The target is a BclA C-terminal domain-containing protein from Bacillaceae, possibly represented here by a single domain.

Target sequence: MILSGTDIPLPNDQQLNNVNVNGGSTTFTVQQSGTYELEYHVYLTTPLLVNSRIMLNGTELPDSVIVPVTAMDHLTKKATVNLNAGDTLSLQLYNLLGVAILTPGDPTKVTSLSITKK

The starting design, a 90-residue minibinder: GKYDPDFYTDKDGTIIVEITYYPNEDDEDDDDDDTQYFVVKIDKNGKATVKKADDASEYDNYYYDVPINVAVALPDLGLTIFVSAKPKNN

Backbone model:
């Protein structure tokens, strides 16, 4: 089991309501308790066999995990979770061996994390 | 366009990412005429620099037995890259 991963910086196309972001745009802190729908998209320049997940306060959120059985260039998942004010969220790639490049310059393929309070 | 990345670490622990970029993979002539090469150096603090290269290899290729797990934005190329390698012995 591989526990370490790499946080994805998400400085572009942020739509934040009551969510603070750190200086590296990797870690998002919710400001209100409640039920949230989380949705992410990861777009890669080439299909790779790599895992993705959302980390909640540094711990993997199980409903957010993608472990592909084949190489993929688009990873997307929704998860519903109850959060407390002050909780932190980040989007990770993990179990990568080598180099992955996020797809550049295509507004229809923007890697994103959406944080929506229900 | 297509990106073909590779990486290694040098003896000082600097991560070297070599990116070969194929703007158009047409088979008519020499593909090297329009192929671009970039060298990205990522230091121990996570700071990246980008240099356009005339060829794909300027450095000794080592993979040291240290964990590598870094994500870095390269604004000059409009890219975000991830480099990951497991330690050989732990």
């Amino acid at each position: 089991m591989i526990l370490s991963g790499t946080d994805i910086p998400l400085p572009n196309d942020q739509q934040l309501n009551n969510v603070n972001v750190n200086g590296g745009s990797t870690t998002f802190t919710v400001q209100q308790s409640g039920t949230y729908e989380l949705e992410y998209h990861v777009y890669l320049t080439t299909p790779l066999l790599v895992n993705s997940r959302i980390m909640l306060n540094g711990t993997e959120l199980p409903d957010s995990v993608i472990v592909p059985v084949t190489a993929m260039d688009h990873l997307t998942k929704k998860a519903t979770v109850n959060l407390n004010a002050g909780d932190t969220l980040s989007l990770q790639l993990y179990n990568l061996l080598g180099v992955a490049i996020l797809t550049p310059g295509d507004p229809t393929k923007v890697t994103s994390l959406s944080i929506t309070k229900k | 366009g297509k990106y073909d990345p590779d990486f290694y670490t040098d003896k000082d622990g600097t991560i070297i990412v070599e990116i070969t970029y194929y703007p158009n993979e047409d088979d008519e002539d020499d593909d090297d005429d329009d192929t671009q090469y970039f060298v990205v150096k990522i230091d121990k603090n996570g700071k990246a620099t980008v240099k356009k290269a005339d060829d794909a290899s300027e450095y000794d290729n080592y993979y040291y037995d240290v964990p590598i797990n870094v994500a870095v934005a390269l604004p000059d190329l409009g890219l975000t890259i991830f480099v990951s390698a497991k330690p050989k012995n732990n």

The site centres on the target's largely nonpolar stretch from L93 to P104 and a neighbouring loop bearing T6, I8 and P9. The binder's sixth strand forms backbone hydrogen bonds with target G98, A100 and L102, while its first and fifth strands add side-chain contacts. All structures and effects on binding described here are computational predictions, not measurements. Each variant is made from the best design so far, the baseline, and compared with it.

F7V shrinks a first-strand phenylalanine that rests on target G98 and V99. Predicted affinity falls below that of the baseline. The variant cannot be placed on the target with confidence, which suggests that the ring helps seat the binder.

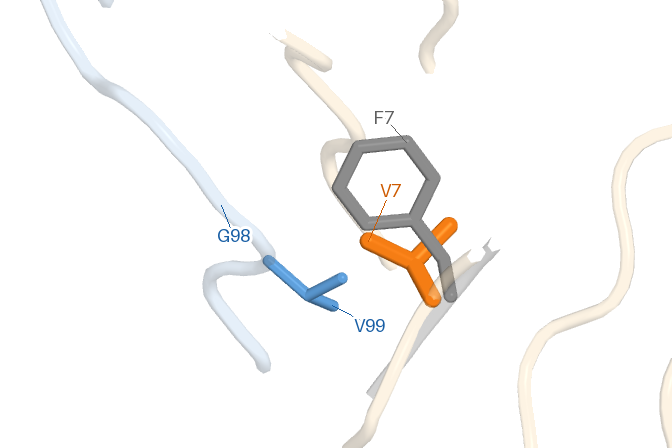
F7V beside target G98 and V99, with the old side chain gray, the new one orange and target residues blue. In every panel, a dashed line is a polar contact in that particular model; the description keeps to bonds found in a majority of the models.

D6S replaces a first-strand aspartate that has no lasting contact with the target. The modelled complex appears about as stable as the baseline, which is retained. Serine only grazes target V99, so this side chain probably contributes little.

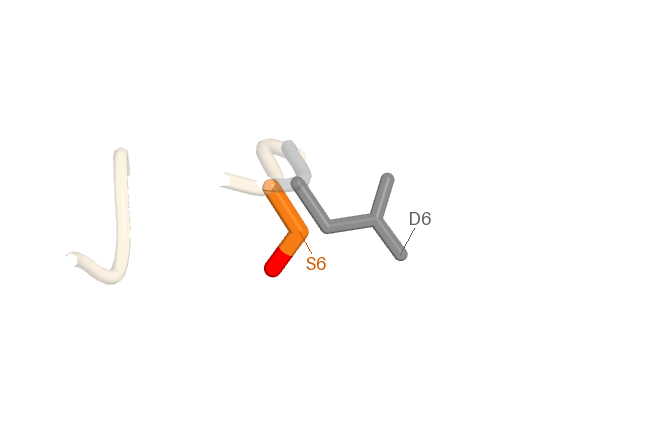
D6S, with no target residue near enough to show.

S84G removes a sixth-strand side chain that touches target L96 and hydrogen-bonds to its backbone. The replacement is predicted to help binding and enters the baseline. Glycine keeps only the backbone hydrogen bond to target G98. Its small size or conformational freedom may ease the pairing enough to outweigh the lost contacts.

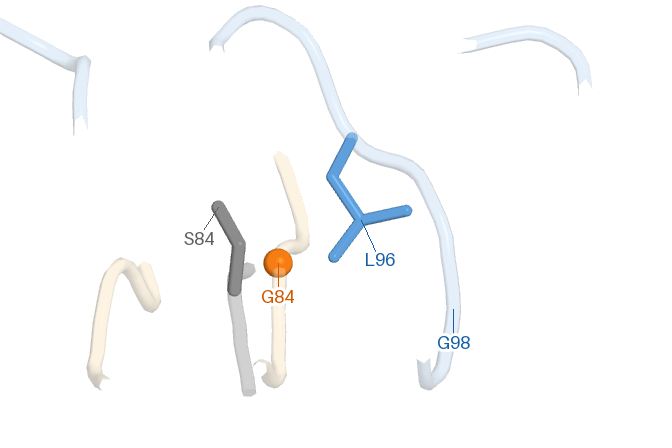
S84G with target L96 and G98.

A71I enlarges a fifth-strand alanine lying against target T6. The computed verdict is a loss. Isoleucine reaches target I8 and P9 as well as T6, but its branched bulk may fit poorly against this loop: more contact need not mean a better match.

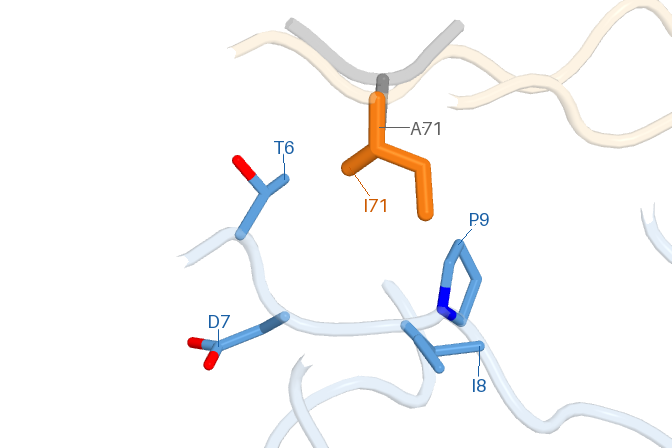
A71I beside target T6, D7, I8 and P9.

V70D puts a charge on the fifth strand, where valine brushes target T6, and G84M adds a long side chain to the glycine paired with target G98. With both in place, the baseline is expected to be the better binder by far. No reliable binding arrangement emerges. The charge could unsettle the strand, or methionine could crowd the pairing.

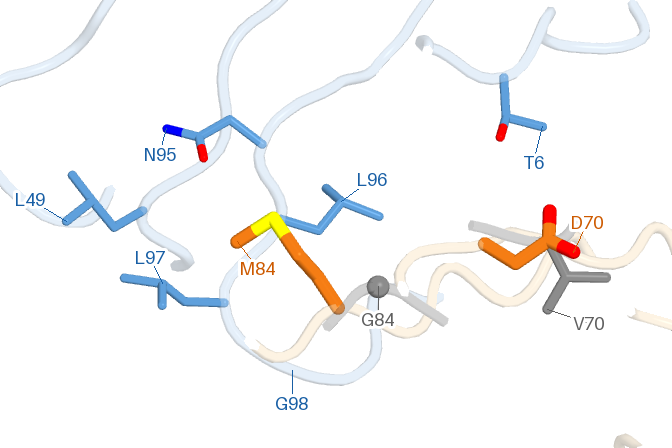
G84M and V70D with target T6, L49 and N95 through G98.

P5V replaces the first-strand proline that sits against target V99 and I101. It is predicted to destabilize binding. Valine touches the same residues, so the contacts offer no explanation, although proline's rigidity may help shape this segment.

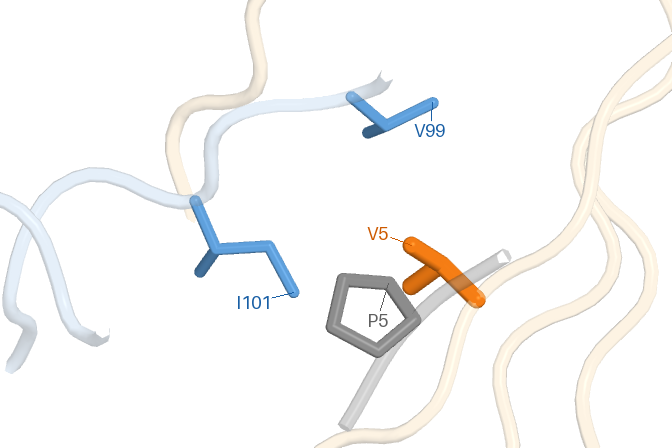
P5V against target V99 and I101.

L79E and F82D make two sixth-strand residues acidic. The leucine contacts target I101 and P104, and the phenylalanine target T6, L93, L96 and A100. Computed affinity stands far below that of the baseline, and the binder's placement becomes uncertain. Burying carboxylates against a mostly nonpolar surface is probably costly, though neither replacement can be blamed alone.

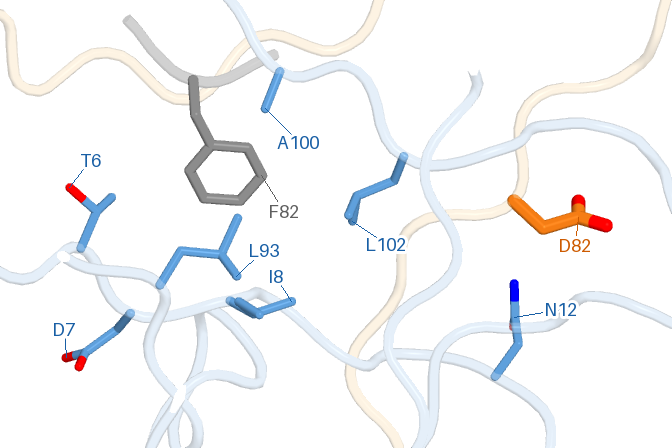
F82D, overlaid on the earlier design's pose, among target residues including T6, I8, L93, A100 and L102.

E18Q, in the second strand, and A73E, in the fifth, alter residues that make no consistent target contact. Carrying both, the modelled complex appears more stable, and this variant becomes the baseline. Binder Q18 stays out of the interface, while E73 lies against target P9 and P11. Glutamate's methylene groups may suit those proline rings, but its share of the gain is not isolated.

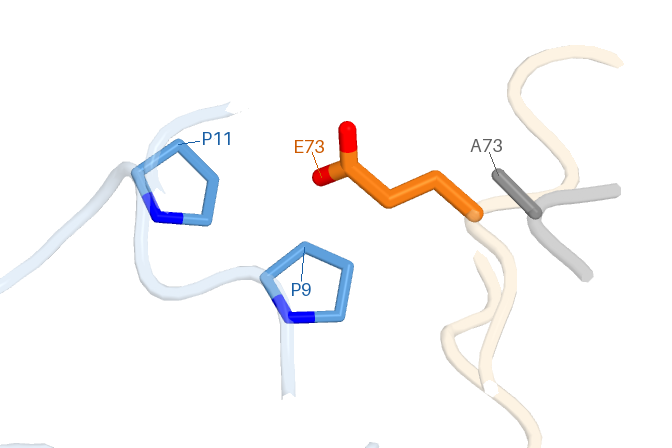
A73E beside target P9 and P11.

L79V shortens the sixth-strand leucine, which in this baseline only skims target I101 and T103. It is predicted to hinder binding severely. Valine meets target I101 and P104, but binder F7, E73 and T80 lose their packing against target G98, P9 and L102, respectively. The shorter side chain may make its contacts at the price of shifting the wider interface.

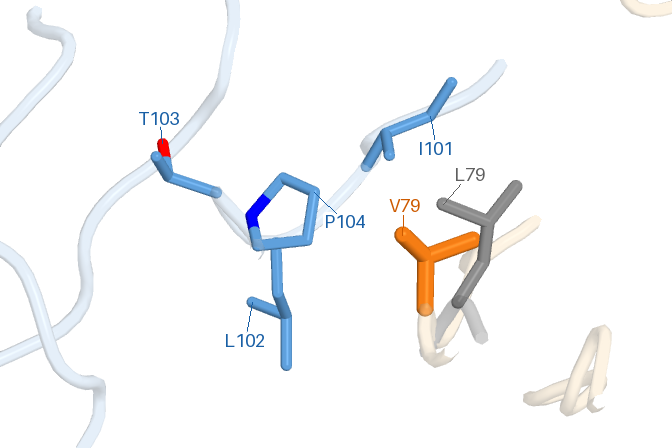
L79V with target I101 through P104.

F7K puts lysine in place of the first-strand ring on target G98 and V99, and N45L changes a binder loop residue outside the interface. The pair amounts to a predicted loss. Neither new residue engages the target, and binder Y3 parts from target I101. Removal of the ring is the likelier cause, in keeping with F7V.

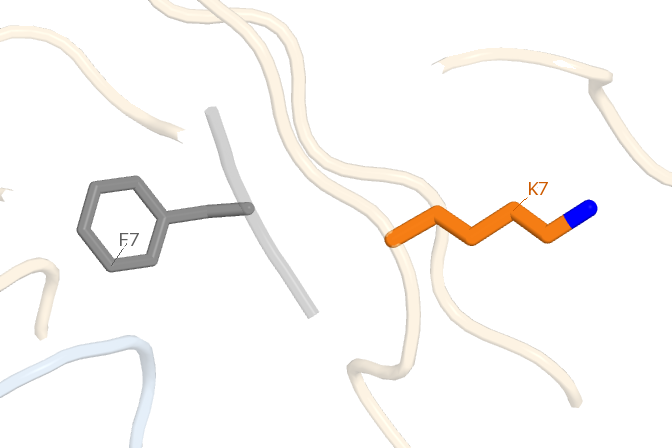
F7K, with the old binder overlaid on the new pose and no target residue close enough to draw.

V66E introduces a charge at a binder loop position with no persistent target contact. With this replacement, the design is expected to outperform the baseline, and it is carried forward. Glutamate makes no steady contact either, so the interface does not explain the gain; a polar residue may simply suit this loop better.

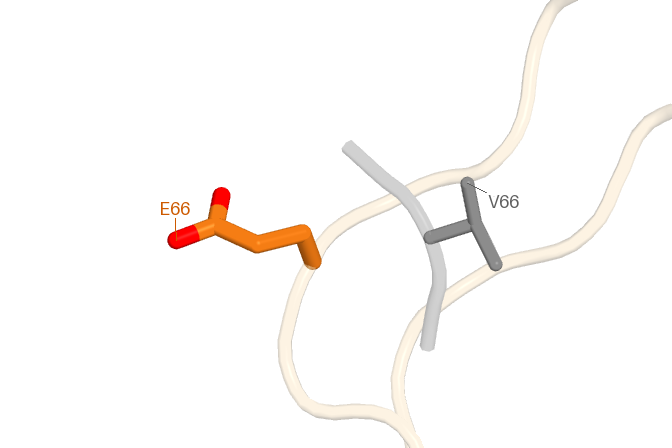
V66E, with no target residue in drawing range.

A71G removes a fifth-strand methyl group in light contact with target T6 and D7, while G84A adds one where the sixth strand pairs with target G98. The computed effect on binding is destabilizing. Binder G71 still grazes target T6, and A84 keeps the backbone bond while touching target L96. Either a looser fifth strand or crowding at position 84 could be responsible.

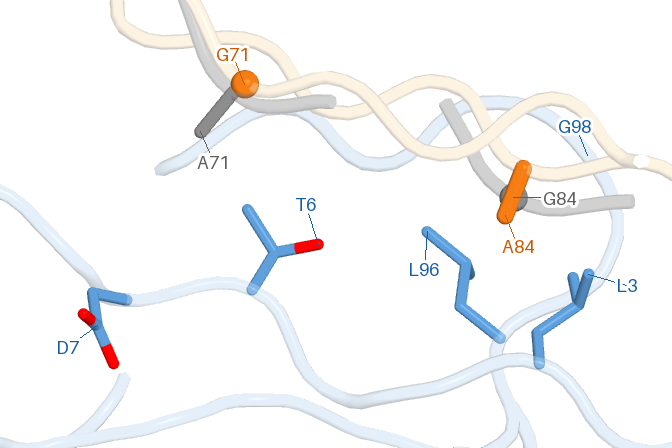
G84A and A71G with target L3, T6, D7, L96 and G98.

T80S takes a methyl group from the sixth-strand threonine that contacts target P9 and L102. Affinity is predicted to drop below that of the baseline. Serine preserves both the packing and the backbone bond with target L102 but no longer reaches P9, suggesting that the methyl bridges the two parts of the site.

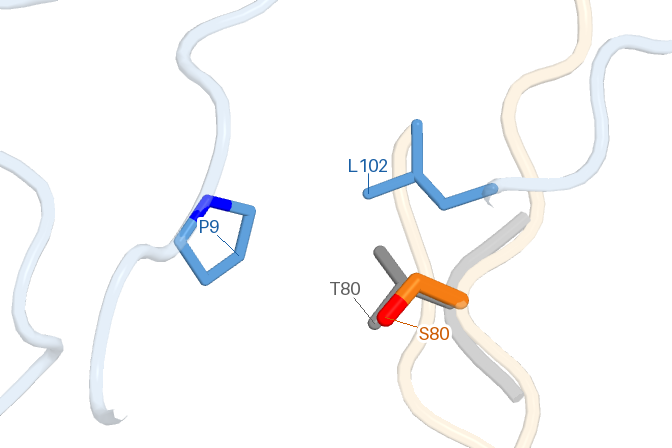
T80S with target P9 and L102.

F82H changes the sixth-strand ring nestled among target T6, I8, L93, A100 and L102. The modelled complex appears much less stable than the baseline. Histidine keeps the backbone bond to target A100 and most of the packing, and binder N69 and V83 gain contacts with target S4 and V99, respectively. A smaller, polar ring is probably a poor match for this hydrophobic patch.

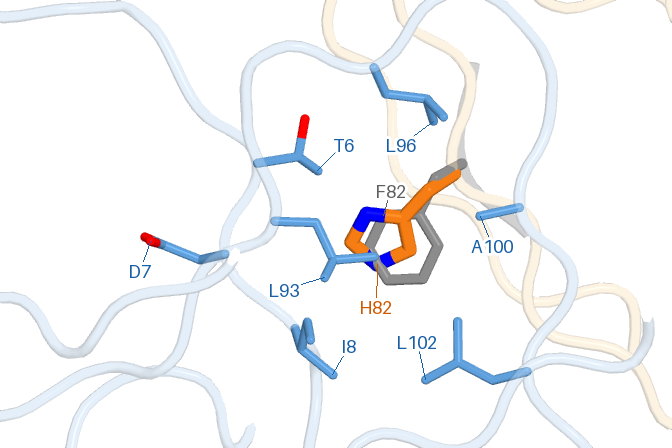
F82H among target residues including T6, I8, L93, A100 and L102.

I81L reshapes the sixth-strand side chain on target I101, and G84H places a ring on the glycine bonded to target G98. Together they are predicted to hinder binding greatly. Both contacts survive, and histidine also touches target L96 and hydrogen-bonds to its backbone, as the original serine did. Bulk here may again be unwelcome, though altered branching at position 81 could also matter.

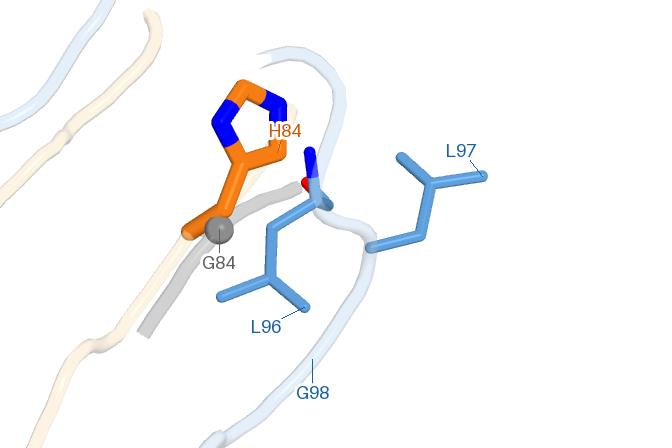
G84H beside target L96, L97 and G98.

I68A trims a fifth-strand isoleucine that has no regular contact with the target. The prediction is a loss. Alanine also stays clear, but binder K86 leaves target L97, and binder A85 gains backbone bonds to target L96 and G98. The effect seems indirect, perhaps passing through the binder's own packing.

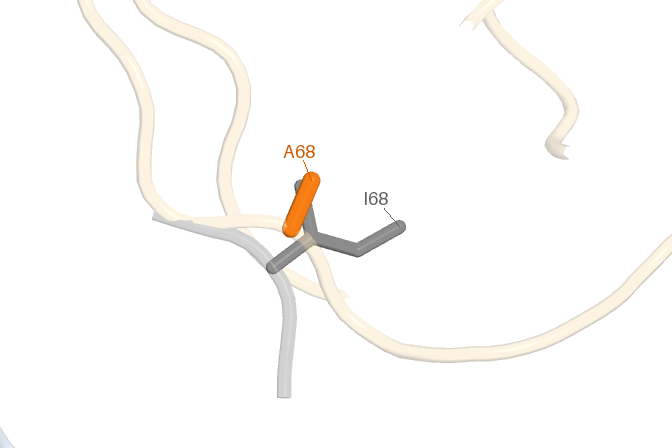
I68A, with no target residue near enough to appear.

Y3V and F82I exchange aromatic rings for branched aliphatic groups. The first-strand tyrosine spans target T45, I101 and P104, and the phenylalanine occupies the patch around target L93. If both are replaced, the baseline is expected to remain much the stronger binder. Valine retains only target I101, while isoleucine trades packing on target A100 for L96. Binder L79 loses target I101, although new hydrogen bonds reach target S4 and L96. These apparently cannot make up for the loss of one or both rings.

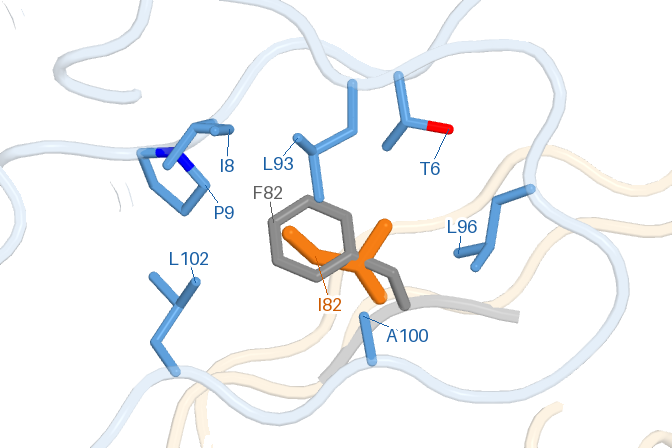
F82I among target residues including I8, L93, L96, A100 and L102.

F82T puts a small polar residue in that same patch, and G84S restores serine opposite target G98. The combination is computed to be strongly destabilizing for binding. Both backbone bonds persist, but threonine's side chain meets only target T6. Serine hydrogen-bonds to target T6 and touches L96, and binder I19 and N69 also gain contacts. Uncovering the hydrophobic patch probably compounds the cost of reversing S84G.

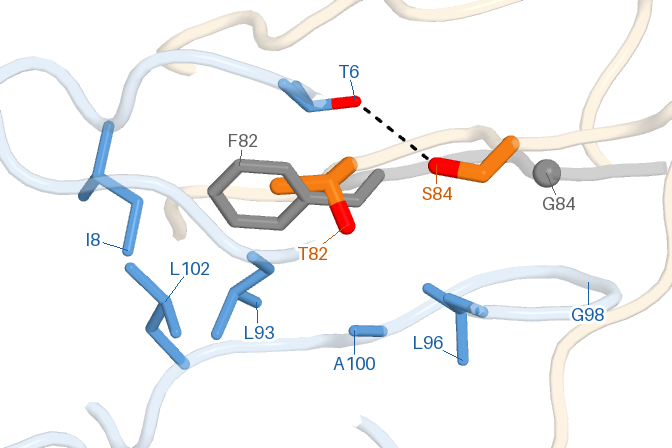
F82T and G84S with target residues including T6, L93, L96, G98 and A100.

The best design overall carries E18Q, V66E, A73E and S84G. It is predicted to bind far better than the starting design, and its interface is modelled with confidence.

Final sequence: GKYDPDFYTDKDGTIIVQITYYPNEDDEDDDDDDTQYFVVKIDKNGKATVKKADDASEYDNYYYDEPINVAVELPDLGLTIFVGAKPKNN

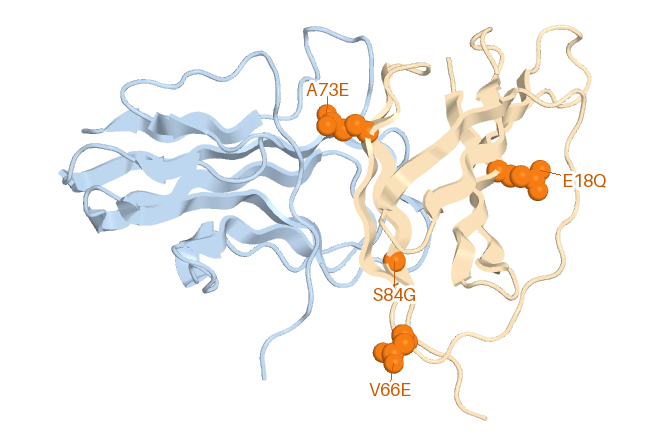
The final complex, with the target pale blue, the binder pale orange and side chains that differ from the start as orange spheres.

For this target, the predictions favor a strand paired through binder positions 80, 82 and 84 with the backbone of target L102, A100 and G98. Along it they prefer threonine at 80, whose methyl appears to reach target P9, phenylalanine at 82 for the hydrophobic patch, and glycine at 84. Binder L79 and I81 cover target I101, with leucine much preferred to valine at 79. The rings of binder Y3, P5 and F7 extend this nonpolar cover over target V99, I101 and P104, though Y3 and I81 are tested only in combinations.

Beyond this core, the predictions favor keeping binder A71 and I68, placing glutamate at 66, and pairing E73, beside target P9, with Q18. They disfavor polar or charged groups in the hydrophobic patch, trimming of the side chains that cover the site, and added bulk at binder position 71 or, less certainly, 84, even where such replacements create new contacts.